Client: The target is a helix-turn-helix protein from Hyphomicrobiales: MEAFKLTSPNEILEALAKRMKDRRISANLTQKELAARSGVPYASVRQLETNGKGSLLAAIKLAYALDAEDGFETLFDTKTPRSIEDVIDKPKRKRVR

The starting antibody Fv, numbered sequentially along each chain, is: VH: QVQLQQSDAELVKPGASVKISCKASGYNVTGFKMHWVKQKPEQGLEWIGYIYISNGKTKYNEKFKGKATLTADKSSSTAYMQLNSLTSEDSAVYFCKMRVFGYWGQGTTLTVSS VL: DIVMTQSQKFMSTSLGNRVSVTCKASQNIENQLAWFQQKPGQSPKTLIYSASNRESGVPDRFTGSGSGTDFTLTINNVQSEDLAEYFCQQTFTKSGTFGGGTKLEIK

This is the structural model for those sequences.
Amino acid sequence: MEAFKLTSPNEILEALAKRMKDRRISANLTQKELAARSGVPYASVRQLETNGKGSLLAAIKLAYALDAEDGFETLFDTKTPRSIEDVIDKPKRKRVR
Amino acid sequence: QVQLQQSDAELVKPGASVKISCKASGYNVTGFKMHWVKQKPEQGLEWIGYIYISNGKTKYNEKFKGKATLTADKSSSTAYMQLNSLTSEDSAVYFCKMRVFGYWGQGTTLTVSS
Amino acid sequence: DIVMTQSQKFMSTSLGNRVSVTCKASQNIENQLAWFQQKPGQSPKTLIYSASNRESGVPDRFTGSGSGTDFTLTINNVQSEDLAEYFCQQTFTKSGTFGGGTKLEIK
């Protein structure tokens, strides 16, 4: 199963921390610059990159500053179990109601 | 350092379409969003949308849905914006920008004239 | 959408003076505001990010302040090369709406 790997929550955190660091470096930003852009304290940026520990809000703010927030927008999203046509629209958006 | 090179100014007739390009160089930037902005002299700057060069995913300002179509070519690190059904209201300078890097393209002037 | 308002469309000052450009957001955007300078015929240049942080290469005479809904770009010791239009942009949401701009003239 080369396309599949079992990972623990801590392994997921470490992978996220690594990807965040790599993206910051690719954006040519220091940790201090990322802290200033995100509004996350420098010590928190360092901690998140080192071991993945920190608040969810801090991680989301860092993702915004790195132009990478789209992944969080879909996290925990579940597909509509029914087809889409039952919720598409009412032909009368002008029908006040 | 990222450099954003846009295609040359365009003079086009109403009803036509135009495709503006923005080539990124200096970094592998395909994992970052390319944003597009419209500027008219008296109306300021408007955000049009963005595209991920790596996978072609887009998001549009609702105002520009149907007017603008964003595409990309990953192999050349180039983003494109097609503007359809041109009118004089589309005459503007159009910029690409990479928000993370703070870099703007040089701008592409579009003139729509009868 | 978050509306960004720059109430002064034009401002005039003299060399060496201090001038302040204001920007008001329609809702709390914390410190997520950028300031841009655009000289005639040029693309915008980032001056300030996150309300108060100068971009690399921006002179110390440019300072940003404010948070929440009220933001100010202050230009101390105005120089002739500061003749430009100044825009704010909220960076709080991905749509990143802009203010209408303030043109600075030097007498």

Consultant: All structures and outcomes here are computed predictions, unverified by measurement.

Client: How does the HC K33L mutant compare with the starting design?

Consultant: It is predicted to bind far more tightly, becoming the best design so far. HC Lys33, in CDR-H1, forms salt bridges with target Asp67, Glu69 and Asp70. Leucine gives these up, still packs against Asp67 and hydrogen-bonds to it through the backbone. HC Phe32 also gains packing on target Leu66 and Asp67. Some nearby hydrogen bonds disappear, but close fit seems to outweigh charge pairing here.

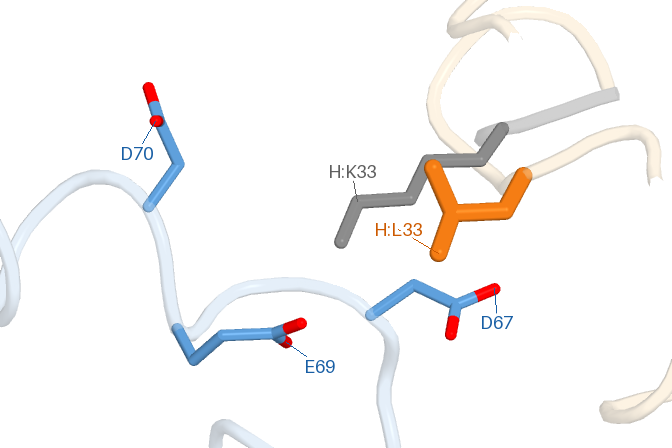
HC K33L beside Asp67, Glu69 and Asp70, with the old side chain gray, the new one orange and target residues blue. Dashes in these pictures mark polar contacts in a single prediction; a bond that most other predictions lack is treated as absent in the text.

Client: Would LC K94R make the binder better?

Consultant: Probably not; it looks unchanged. In CDR-L3, either positive side chain forms salt bridges with target Asp67 and Glu69, and both residues pack against and hydrogen-bond with Tyr64. Lysine stays.

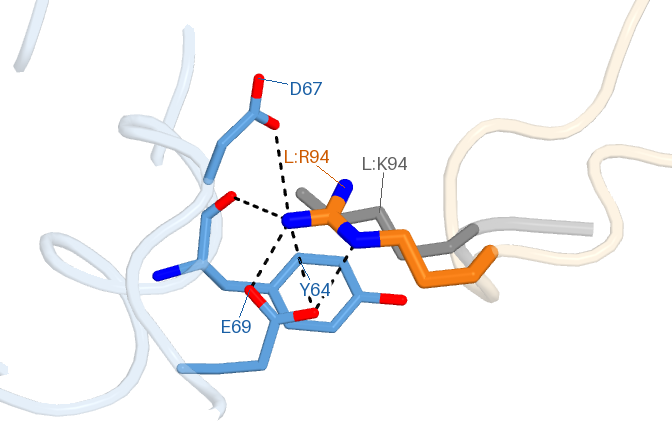
LC K94R with target Tyr64, Asp67 and Glu69.

Client: What do you expect from HC G31L/LC N53Y?

Consultant: Likely improved binding, so both mutations carry forward. HC position 31 keeps its backbone hydrogen bond to target Arg23. In CDR-L2, Asn53 only grazes target Ala36, whereas the broad tyrosine ring packs against it. That may help, but neither mutation is tested alone.

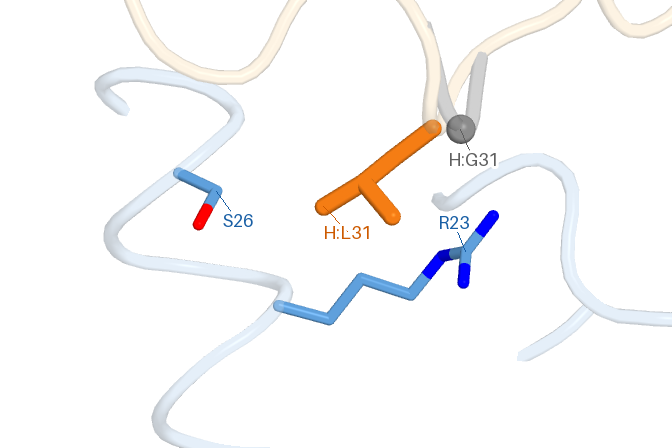
HC G31L near target Arg23 and Ser26.

Client: Does HC S54I push affinity up or down?

Consultant: Neither, the predictions suggest. Serine and isoleucine both lack a lasting target contact at this CDR-H2 position, so serine remains.

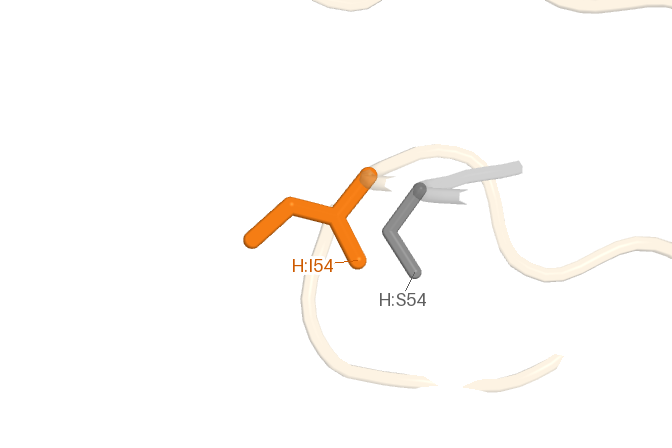
HC S54I, with no target residue close enough to show.

Client: How does HC L33K/LC F92L compare with the best design so far?

Consultant: It is predicted to bind far more weakly. HC Lys33 recovers its salt bridges but loses the backbone bond to target Asp67, and HC Phe32 loses contact with target Leu66. LC residue 92 only brushes target Tyr64 either way. Since this reverses the first mutation, lysine is the likelier cause. Neither change is kept.

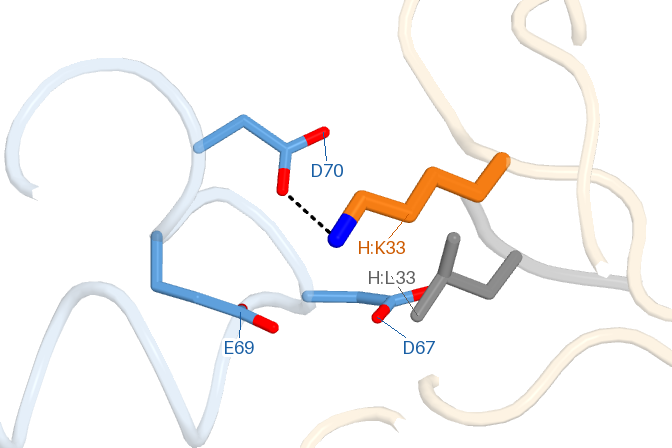
HC L33K with target Asp67, Glu69 and Asp70.

Client: Would LC T93I improve binding?

Consultant: Probably not; it looks about the same. Like threonine, isoleucine sits at the fringe of target Tyr64, apparently gaining little from being more hydrophobic. Threonine stays.

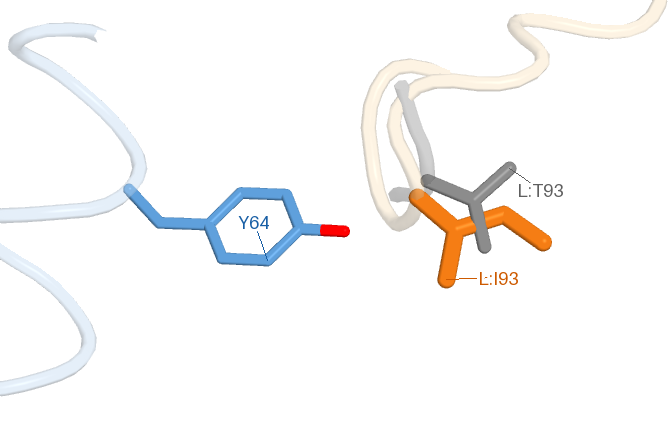
LC T93I near target Tyr64.

Client: What is the outlook for HC Y27F/F32L?

Consultant: Binding is likely severely impaired, so both are dropped. HC Phe32 packs against target Arg23, Ser26, Ala27, Leu66 and Asp67, while leucine holds none of them. HC position 27 loses only a glancing contact with target Ser26. The antibody shifts, and HC Leu33 loses its backbone bond to target Asp67. I suspect the missing ring, though the mutations come together.

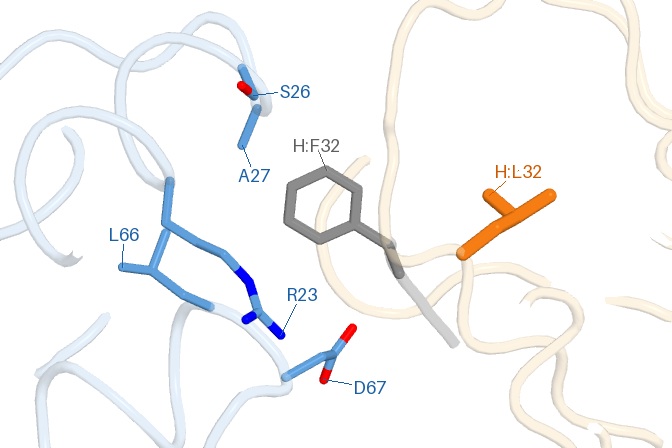
HC F32L with target Arg23, Ser26, Ala27, Leu66 and Asp67.

Client: Which way does HC L31F move affinity?

Consultant: Neither way, by prediction. The bond to target Arg23 comes from the backbone, which may explain why the side chain matters little. Leucine stays.

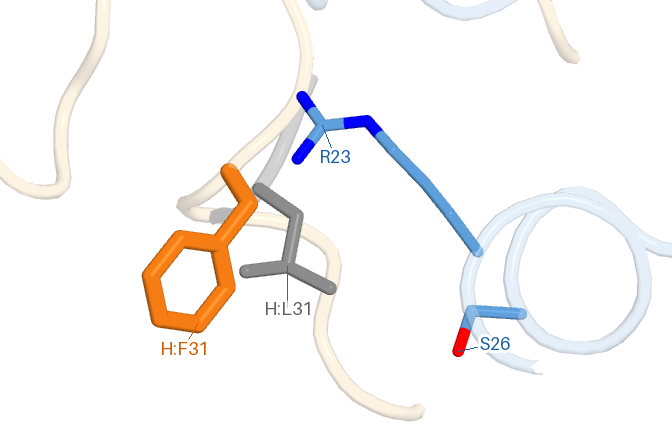
HC L31F near target Arg23 and Ser26.

Client: How does the HC F32T/L33Y mutant bind?

Consultant: More weakly than the best design so far, in the model. HC Thr32 trades the ring's broad packing for a hydrogen bond to target Asp67. HC Tyr33 keeps leucine's contacts and adds a hydrogen bond to target Glu69. The new polar contacts apparently cannot replace the lost packing, and the pair is set aside.

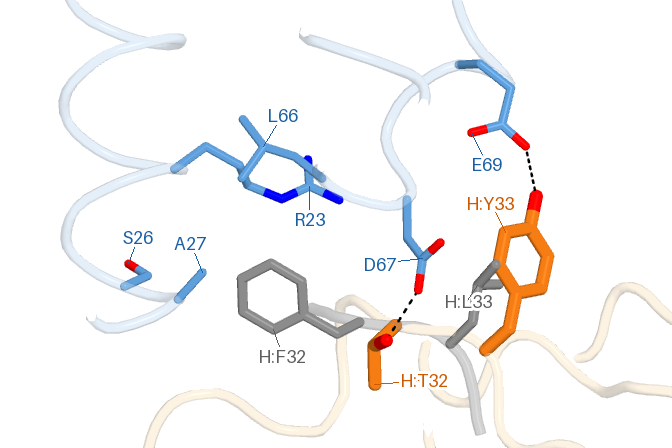
HC F32T/L33Y with target Arg23, Ser26, Ala27, Leu66, Asp67 and Glu69.

Client: Would HC F32N make the binder better?

Consultant: Probably not; it looks far worse. Asparagine hydrogen-bonds to the backbone of target Asp67 but loses the ring's packing, and HC Val100 loses contact with target Ala27. This single mutation isolates position 32. Together with the leucine and threonine mutants, it suggests that a large aromatic face is needed to span this patch. Phenylalanine stays.

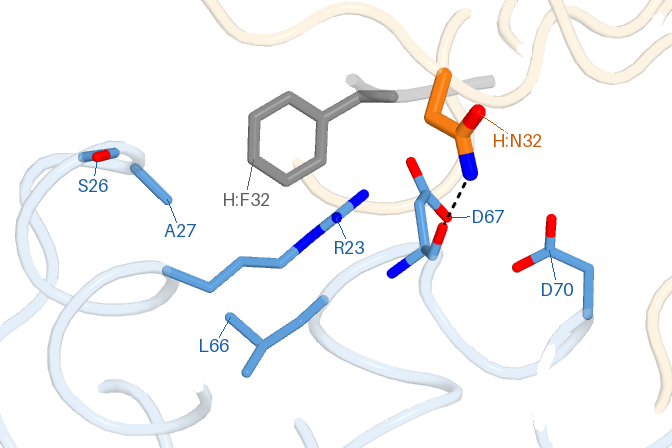
HC F32N with target Arg23, Ser26, Ala27, Leu66, Asp67 and Asp70.

Client: What outcome do you expect for HC Y52R?

Consultant: Likely improved binding, making it the best design so far. In CDR-H2, arginine gives up tyrosine's packing on target Asp67, keeps the hydrogen bond to its backbone and adds a salt bridge to Asp70. HC Lys57 also gains one with target Glu73. Pairing with these acids seems to outweigh having target Arg23's like charge nearby.

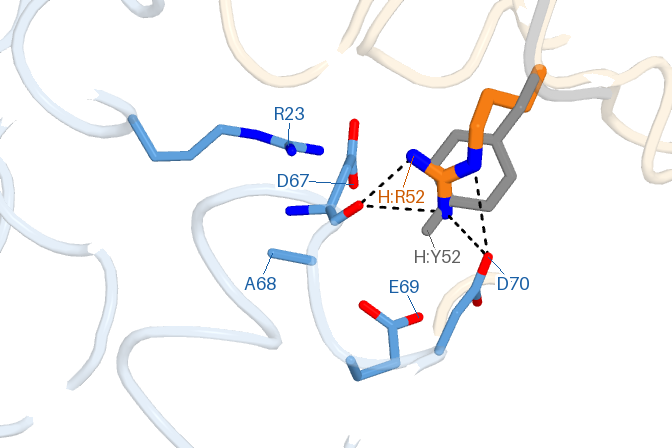
HC Y52R with target Arg23, Asp67, Glu69 and Asp70.

Client: Does HC L31F/LC N31S raise or lower affinity?

Consultant: Neither, it seems from the model. HC position 31 again keeps its backbone bond to target Arg23, and LC Ser31 loses only asparagine's faint contact with target Ala36. Neither is adopted.

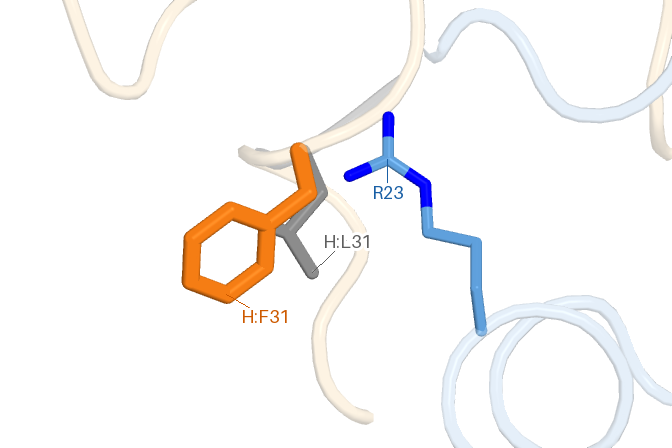
HC L31F beside target Arg23.

Client: How does LC E55Q compare?

Consultant: It is predicted to bind about as well. Neutral glutamine loses the salt bridge to target Arg37, while the HC Val100 backbone gains a hydrogen bond to that arginine, perhaps compensating. Glutamate stays.

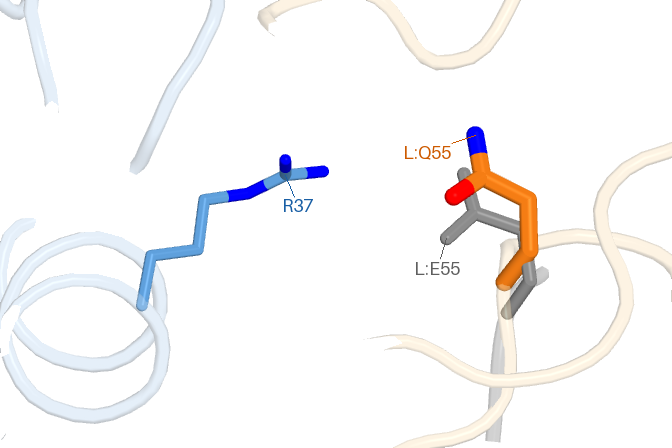
LC E55Q beside target Arg37.

Client: Would LC Q32R help?

Consultant: Probably not; binding looks unchanged. Both CDR-L1 residues hydrogen-bond to the backbone of target Arg37, and the added charge finds no acidic partner. Glutamine remains.

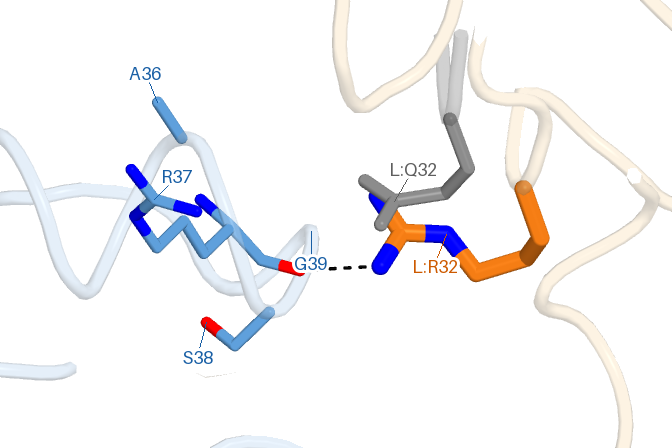
LC Q32R with target Ala36, Arg37, Ser38 and Gly39.

Client: And the expected outcome of LC E30A?

Consultant: Likely comparable binding, so glutamate stays. Alanine loses the salt bridge to target Lys61 and makes no replacement contact, suggesting that this charge pair contributes little.

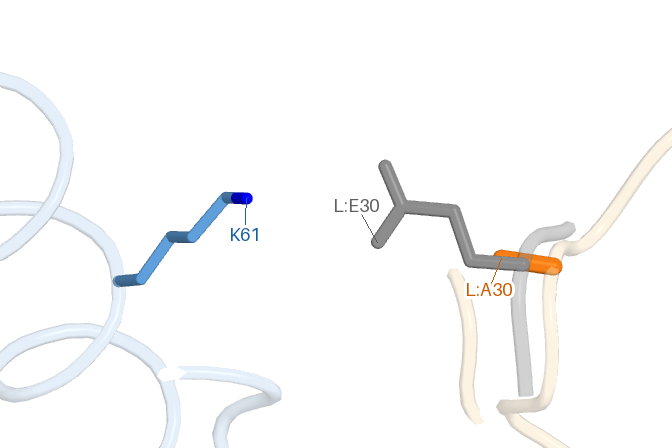
LC E30A near target Lys61.

Client: Which design is best overall?

Consultant: The one carrying HC G31L/K33L/Y52R and LC N53Y. It has a confidently modelled interface and is predicted to bind far better than the start: VH: QVQLQQSDAELVKPGASVKISCKASGYNVTLFLMHWVKQKPEQGLEWIGYIRISNGKTKYNEKFKGKATLTADKSSSTAYMQLNSLTSEDSAVYFCKMRVFGYWGQGTTLTVSS VL: DIVMTQSQKFMSTSLGNRVSVTCKASQNIENQLAWFQQKPGQSPKTLIYSASYRESGVPDRFTGSGSGTDFTLTINNVQSEDLAEYFCQQTFTKSGTFGGGTKLEIK

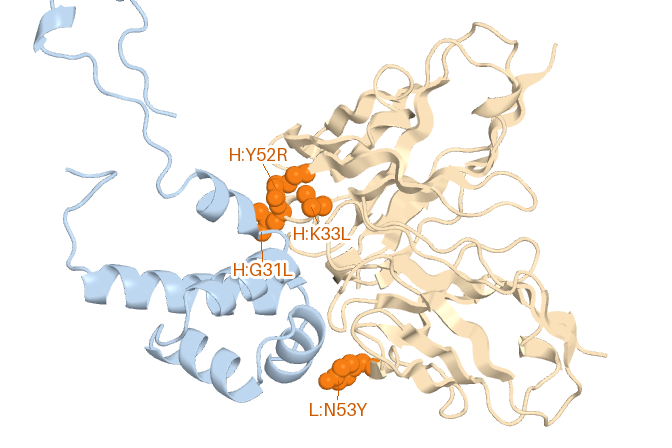
The final complex, with the target pale blue, the binder pale orange and side chains that differ from the start as orange spheres.

Client: What does this target want from a binder?

Consultant: The predictions favor phenylalanine at HC 32, spanning target Arg23, Ser26, Ala27, Leu66 and Asp67, with leucine at HC 33 fitting against Asp67. They favor arginine at HC 52, which joins HC Lys57 in pairing with the target's acidic Asp70 and Glu73. Tyrosine at LC 53 may help by covering target Ala36, and either lysine or arginine suits LC 94, beside target Asp67 and Glu69.

HC 31 and 54 and LC 32 and 93 tolerate the changes tried, and the salt bridges from LC 30 and 55 each look dispensable. Avoid smaller or polar replacements for HC Phe32, and avoid lysine at HC 33, however well its charge appears to match the target.